# Mutating an antibody Fv against a DUF2513 protein

Our target was a DUF2513 domain-containing protein from Bacteroidota: MERKKITLIELPELEAEILQLCIFPEAFESIVDEVLTEKKESVIADAVKNLLHYKLLIAANHQNSMSWIYDSDKMRESSFKATADGVEWMEANGQV

We started from this Fv, numbered sequentially along each chain: VH: QVQLVQSGAEVKKPGASVKVSCKASGYTPTIYFIHWVRQAPGQGLEWVGWITNVRDRRFYAQKFRGRVTMTRDTSISTAYMELSRLRSDDTAVYYCARVPGYSDSFFLYLDPWGRGTLVTVSS VL: QAVLTQPPSVSGAPGQRVTISCTGSSSNIGAGDNVHWYQQLPGTAPKLLIYEANKRPSGVPDRFSGSKSGTSASLAITGLQAEDEADYYCQSFDLSLRAIVFGGGTQLTVL

Folding the sequences together gives this model.
């Protein structure tokens, strides 16, 4: 069975926005401050969780290695950056 | 191979402004970041900030906020750095540099670099 | 005051091995392969020499190598040659500052 191309994933507007914000590494608090389409932190955290699940984002913090695993207890201690797949998705889906 | 071609040397008086350009030539991916780094004579490298073509975002090192403006013109693949209210300690070579394409890590590095633009601020 | 600490100078004779240290913190070098090295020959722009702790770009000789341990990194140059006389900078991304940070630079003299 062939793997699906990552660029065919359809992202909700909020997830696409967060992915664009994270071209440069961004702390969660910066994402919350800069997002235009939604201001509830729980909704933004869920969007980040989905992007991590698709491996379009990667997370890091001062004490832990980088991970695609969602950890709600560490969300506010983490920064996020688009992965190579995330950049490829943005290029293929007209986000540049 | 991508090359970064910078504008020529500038001589300015204190209080003036300078605008340095950085044109990407050769093959250029649709997403890129231009970072600005300066080097005063005999001194080390000092990061100034960056601008990207994604959502027209920019970020300035705290030392330069209020005096630096970074802009871009994507139709000619050119980024600009403007520094205002110049003083003699702004004399430096100003480099543009690019973060390479795709990466799965937070570990940003600069490749390639422009050749630099000497800005001299003197009375 | 550079965020990353390098010795201001090192020296060696042709053919010898020299090392250049770079000391940072858990918010920069300590976070993964988060250190890069640049060579700056006199009168020229910096050039990427080592990236992601120990990787060499195409065209960089294998006598240049990098390593890291904890919050410190090292650049090693073996078979030292006259043309290696240059300034060397380490660089990291600091997660706390959300900024690119440089070492103060190391002047290598070939005796």
């Amino acid at each position: 069975m062939e793997r699906k191309k990552i660029t065919l994933i359809e992202l909700p507007e909020l997830e696409a926005e967060i992915l664009q914000l994270c071209i440069f590494p961004e702390a969660f608090e910066s994402i919350v401050d800069e997002v235009l389409t939604e201001k509830k932190e729980s909704v933004i955290a869920d969007a980040v969780k989905n992007l991590l699940h698709y491996k379009l984002l990667i997370a890091a913090n001062h004490q832990n290695s980088m991970s695609w695993i969602y950890d709600s207890d560490k969300m506010r201690e983490s920064s996020f950056k688009a992965t190579a797949d995330g950049v490829e998705w943005m290029e293929a889906n007209g986000q540049v | 191979q991508v090359q970064l071609v910078q504008s020529g040397a500038e001589v300015k008086k204190p209080g003036a402004s300078v605008k340095v350009s950085c044109k990407a030539s050769g093959y250029t991916p649709t997403i890129y970041f231009i970072h600005w780094v300066r080097q005063a004579p005999g001194q080390g490298l000092e990061w100034v900030g960056w601008i990207t073509n994604v959502r027209d975002r920019r970020f300035y090192a705290q030392k330069f906020r209020g005096r630096v403006t970074m802009t871009r013109d994507t139709s000619i693949s050119t980024a600009y750095m403007e520094l205002s209210r110049l003083r003699s300690d702004d004399t430096a070579v100003y480099y543009c540099a690019r973060v390479p394409g795709y990466s799965d890590s937070f570990f940003l590095y600069l490749d390639p670099w422009g050749r630099g633009t000497l800005v001299t601020v003197s009375s | 005051q550079a965020v990353l600490t390098q010795p201001p100078s090192v020296s060696g004779a042709p053919g010898q091995r020299v090392t250049i240290s770079c000391t940072g913190s858990s918010s920069n070098i300590g976070a993964g392969d988060n250190v890069h090295w640049y060579q700056q020959l006199p009168g020229t722009a910096p050039k990427l020499l080592i990236y992601e702790a120990n990787k060499r770009p195409s065209g960089v000789p294998d006598r240049f190598s990098g390593s890291k341990s904890g919050t410190s990194a090292s650049l090693a140059i073996t078979g030292l040659q006259a043309e290696d006389e240059a300034d060397y900078y380490c660089q990291s991304f600091d997660l706390s500052l959300r900024a690119i940070v440089f070492g103060g630079g190391t002047q290598l003299t070939v005796l």

Nothing here was measured; every structure and outcome was a computed prediction.

## Heavy N53S

The heavy N53S mutation in CDR-H2 seemed to do nothing for predicted binding. Neither asparagine nor serine held a steady contact with the target, and the starting design remained the parent sequence.

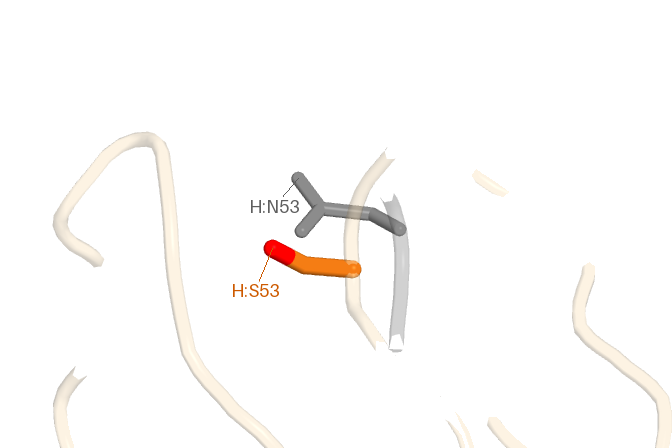
Heavy N53S, with the old side chain (gray) overlaid on the new (orange) and no target residue (blue in other close-ups) near enough to draw. In every panel, a dashed line is a polar contact in that particular model; some don't hold up in repeat predictions, and the text doesn't count them.

## Heavy F107Y

The heavy F107Y mutant looked like neither a better nor a worse predicted binder than the parent sequence. In CDR-H3, phenylalanine had rested against target M66, which tyrosine only grazed. Phenylalanine stayed.

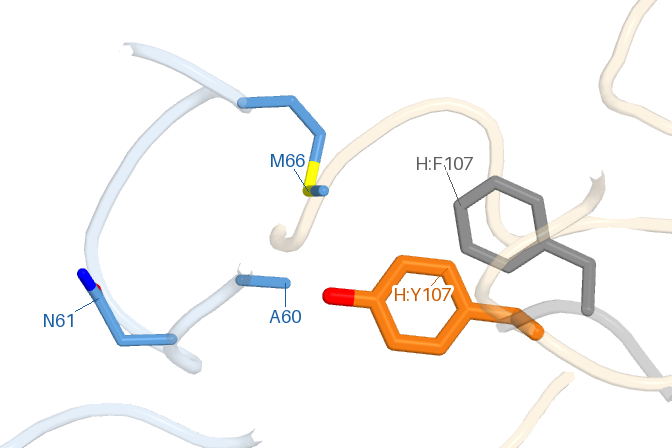
Heavy F107Y beside target A60, N61 and M66.

## Heavy I31W

Heavy I31W matched the parent sequence in the predictions. In CDR-H1, tryptophan kept isoleucine's packing against target I23, V87 and E91, lost V96, and added a hydrogen bond to E91. Gains and losses may have cancelled, and the mutation was left behind.

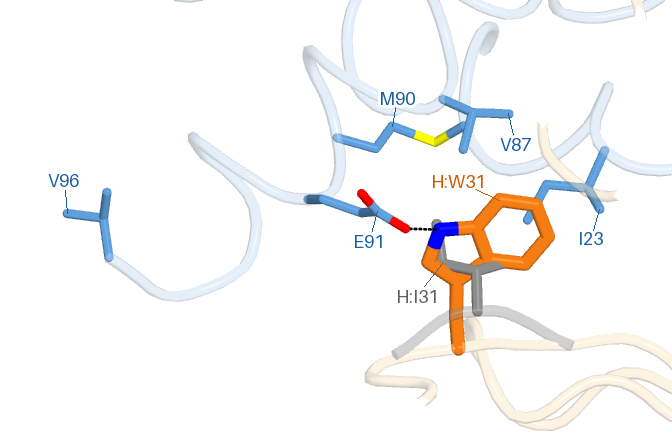
Heavy I31W among target I23, V87, M90, E91 and V96.

## Heavy F33R/D104N/F106T

After heavy F33R/D104N/F106T, modelled binding moved sharply downward, and the mutant was discarded. It could not be placed reliably, so we have only the old contacts to go on. Heavy F33 had touched target I23, and heavy D104 had hydrogen-bonded to the backbone of target A84. Heavy F106 had lain across target P25 and the strand segments I58–A60 and S79–K81. Threonine probably could not cover that surface, but any of the three mutations might have contributed.

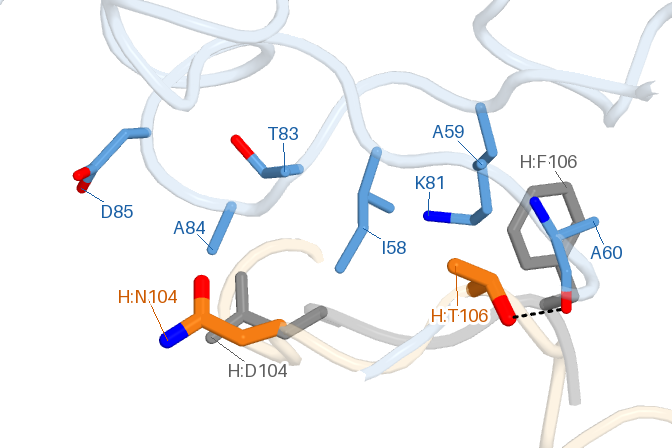
Heavy D104N/F106T with target I58–A60, K81 and T83–D85.

## Heavy F33T

Heavy F33T seemed to help predicted binding, and this mutant became the parent sequence. In CDR-H1, phenylalanine had packed against target I23, whereas threonine only brushed I23 and F24. But heavy H35 now reached target F24, so removing the bulky ring may have let its neighbours settle closer. Meanwhile, light R98 traded a salt bridge with target E26 for packing against target A27.

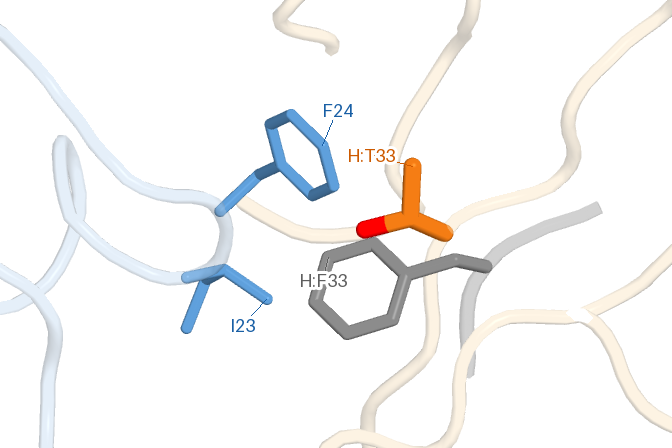
Heavy F33T beside target I23 and F24.

## Heavy T30Y

The heavy T30Y mutant looked no better or worse than the parent sequence in the model, and was not kept. In CDR-H1, tyrosine still leaned on target E91 but lost threonine's hydrogen bond to it. The backbone of heavy I31 bonded to that glutamate instead, perhaps compensating.

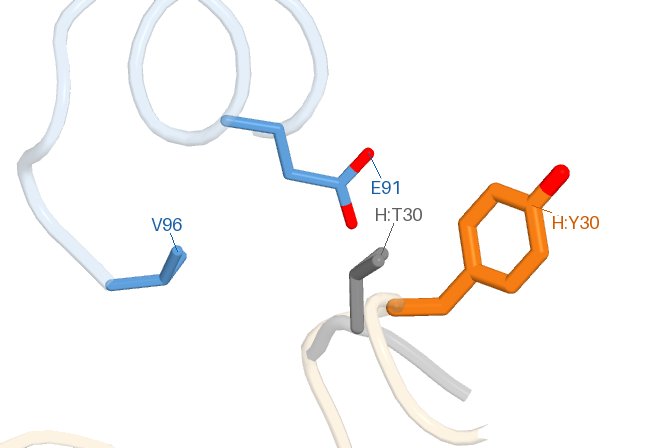
Heavy T30Y near target E91 and V96.

## Heavy S105E

Heavy S105E outperformed the parent sequence in the predictions and was carried forward. In CDR-H3, serine had skimmed target K81, and glutamate made only glancing contact with target I58, M66 and K81. Nearby, heavy S103 gained a backbone-to-backbone hydrogen bond with target A84. A better-seated loop or attraction to the lysine might explain the gain, though no salt bridge appeared.

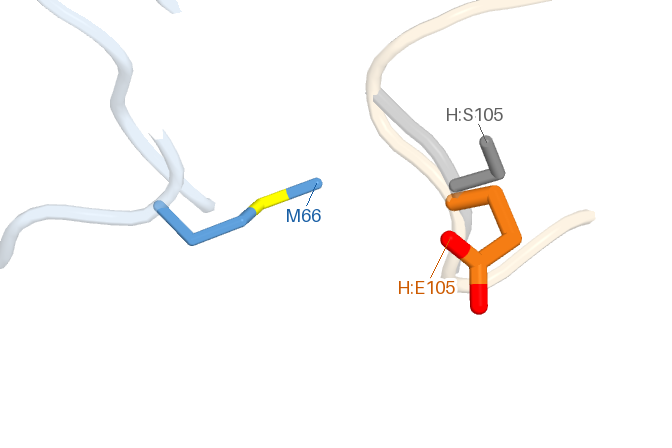
Heavy S105E beside target M66.

## Heavy P29S

After heavy P29S, computed binding moved neither up nor down. Proline had made no lasting target contact, and serine scarcely reached target E91. Proline's rigidity seemed unimportant at this CDR-H1 position, and the parent sequence stood.

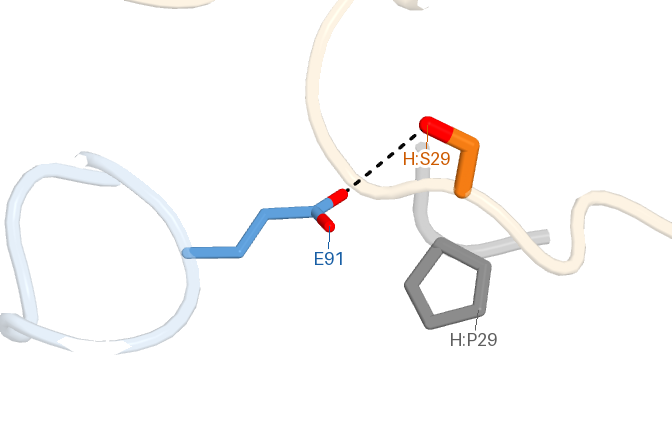
Heavy P29S near target E91.

## Heavy T52S/S103T with light R98S

Heavy T52S/S103T with light R98S seemed to improve predicted binding, and all three entered the parent sequence. In CDR-H2, the smaller heavy S52 loosened its contact with target I23. Heavy T103 preserved the backbone hydrogen bonds to target K81 and A84. In CDR-L3, light S98 gave up arginine's salt bridge, by then with target E29, and most of its contact with target A27.

These contacts did not explain the gain. Branched threonine may have steadied CDR-H3, but no mutant isolated its effect.

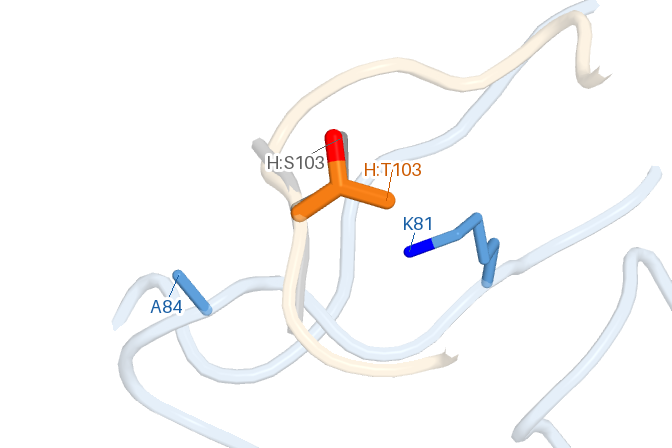
Heavy S103T beside target K81 and A84.

## Light L95S

The light L95S mutant looked like a worse predicted binder than the parent sequence and was dropped. In CDR-L3, leucine had rested on target N61, while serine found no steady partner. Heavy T103 also lost its backbone bond to target A84. The short, polar side chain may have removed a support and let the Fv shift, at a cost that new contacts from heavy R55 and G101 did not repay.

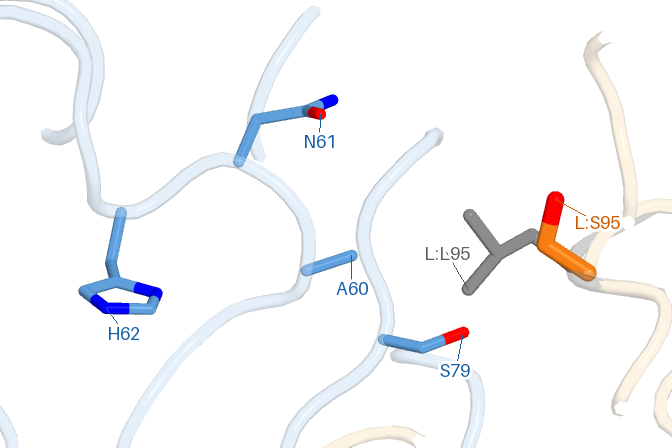
Light L95S with target A60, N61, H62 and S79.

## Heavy S52G/F106M/F107Q

Heavy S52G/F106M/F107Q underperformed the parent sequence in the model and was set aside. Glycine, like serine, hardly met target I23. Methionine kept target P25, A60, F80 and K81 and picked up M66, but lost I58, A59 and S79. Glutamine lost phenylalanine's contact with target S65. Flat aromatic rings plausibly suited this surface better than flexible chains, although glycine could also have loosened CDR-H2.

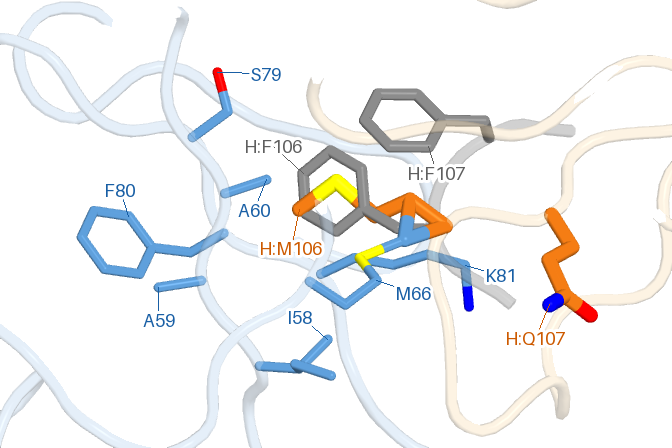
Heavy F106M/F107Q with target I58–A60, M66 and S79–K81.

## Heavy G101V

With heavy G101V, modelled binding stayed level. In CDR-H3, valine packed against target I23 and V87, which glycine had only brushed, but heavy F106 lost target S79 and F80. Filling one space may have disturbed the fit in another. Glycine remained.

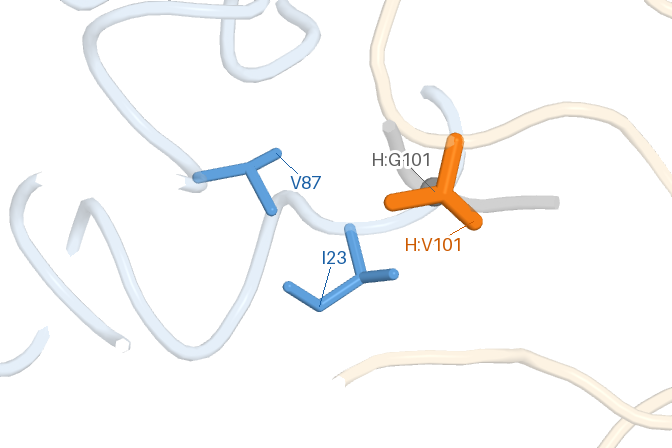
Heavy G101V beside target I23 and V87.

## Heavy Y102H

Heavy Y102H seemed to make no difference to predicted binding and was not adopted. In CDR-H3, tyrosine had lain against V87 and E91 on a target helix. Histidine contacted A84, V87 and E88 on that helix and hydrogen-bonded to E88, apparently an even exchange.

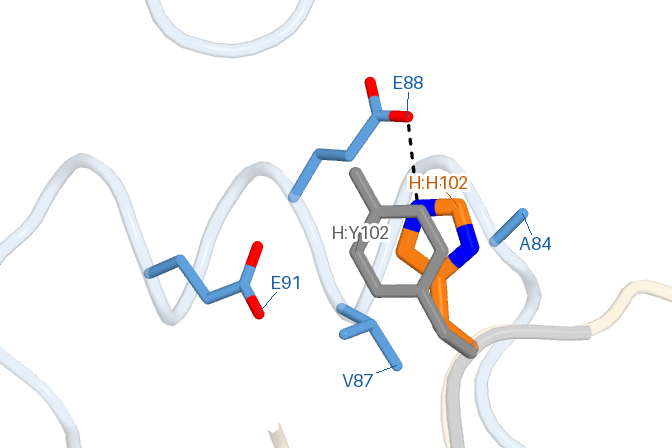
Heavy Y102H with target A84, V87, E88 and E91.

## Light S98Q

The light S98Q mutant looked about equal to the parent sequence in computed binding. Serine had just grazed target A27. The longer glutamine packed there and hydrogen-bonded to its backbone and to target S79, while light L95 lost target N61. The extra hydrogen bonds brought no net benefit, and serine stayed.

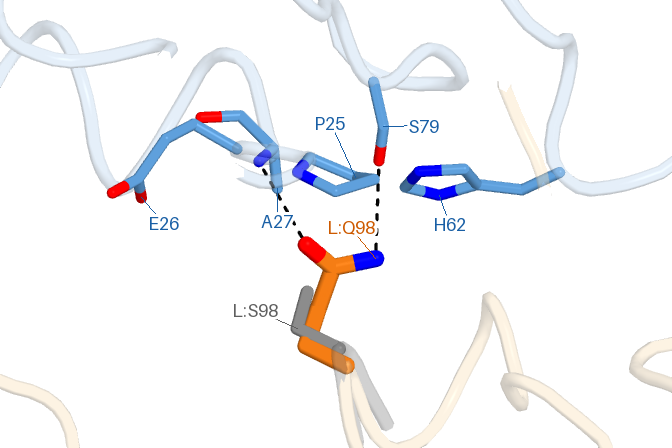
Light S98Q among target P25, E26, A27, H62 and S79.

## Heavy T30N

Heavy T30N tied with the parent sequence in the predictions and went no further. Asparagine lost threonine's hydrogen bond to target E91, while the backbone of heavy G101 gained one to target K81. As with tyrosine here, threonine's bond appeared replaceable.

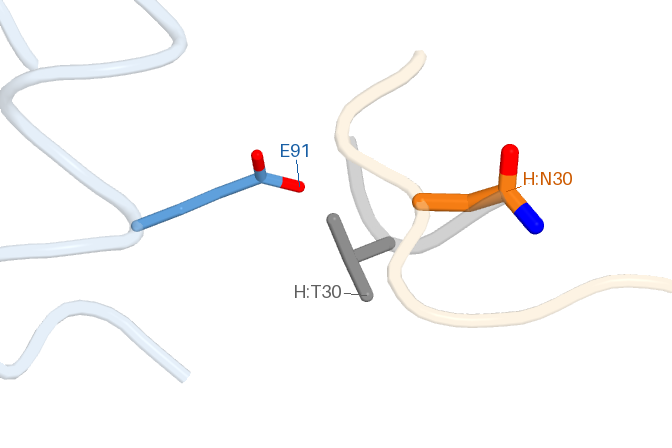
Heavy T30N beside target E91.

## Heavy Y102N

After heavy Y102N, predicted binding neither rose nor fell. Asparagine kept tyrosine's contact with target V87 but lost E91, suggesting that an aromatic ring was optional here. The parent sequence was unchanged.

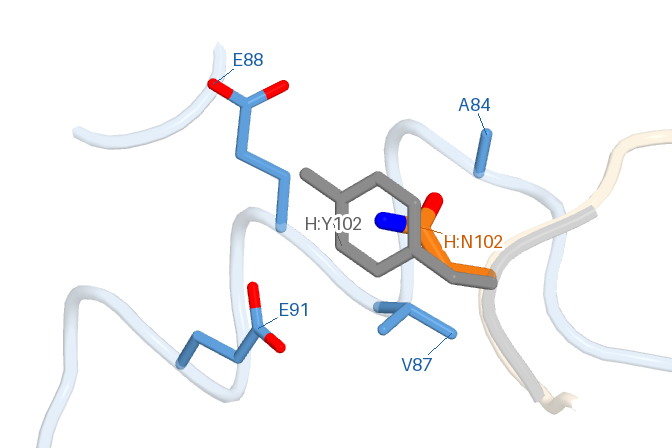
Heavy Y102N with target A84, V87, E88 and E91.

## Heavy R57E/Y102R with light L95V

Heavy R57E/Y102R with light L95V seemed to hurt predicted binding severely, and the mutant was rejected. In CDR-H2, heavy R57 had formed salt bridges with target E26 and E34. Glutamate touched target L21 but put a negative charge beside both acids. Heavy R102 kept target V87 and gained salt bridges with target E88 and E91, while light V95 contacted target H62 instead of N61. Repulsion from the charge reversal was the likeliest cause, though that mutation was never tested alone.

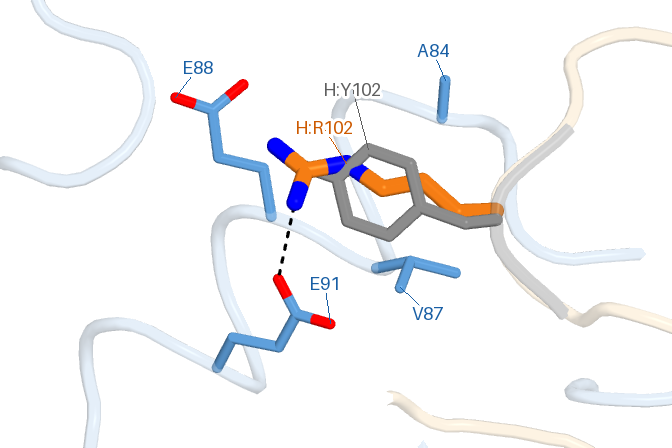
Heavy Y102R with target A84, V87, E88 and E91.

## Heavy F33T/T52S/S103T/S105E with light R98S, taken together

These mutations made up the best design, with a confidently modelled interface and predicted binding far better than at the start: VH: QVQLVQSGAEVKKPGASVKVSCKASGYTPTIYTIHWVRQAPGQGLEWVGWISNVRDRRFYAQKFRGRVTMTRDTSISTAYMELSRLRSDDTAVYYCARVPGYTDEFFLYLDPWGRGTLVTVSS VL: QAVLTQPPSVSGAPGQRVTISCTGSSSNIGAGDNVHWYQQLPGTAPKLLIYEANKRPSGVPDRFSGSKSGTSASLAITGLQAEDEADYYCQSFDLSLSAIVFGGGTQLTVL

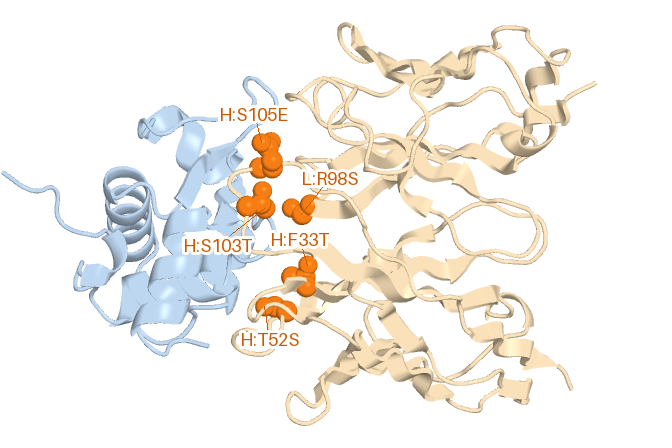
The final complex, with the target pale blue, the binder pale orange and the mutated side chains as orange spheres.

So what did this target want? The predictions favored a hydrophobic centre, with phenylalanine at heavy 106 spread across target P25, I58–A60 and S79–K81. Heavy H35, W50, V99 and L108 and light F93 and I100 gathered around target F24, and a large hydrophobic residue at heavy 31 covered target I23 and V87. Around that centre, arginines at heavy 55 and 57 met target E17, E26 and E34, while heavy T103 and D104 bonded to the backbone of target A84.

Single mutations pointed to threonine over phenylalanine at heavy 33, glutamate over serine at heavy 105, and leucine over serine at light 95. Heavy 29, 30, 53, 101 and 102 tolerated the replacements tested alone, and added contacts often bought nothing. The predictions argued against serine at light 95 and, on the evidence of combined mutations only, against removing the ring at heavy 106 or placing an acid at heavy 57.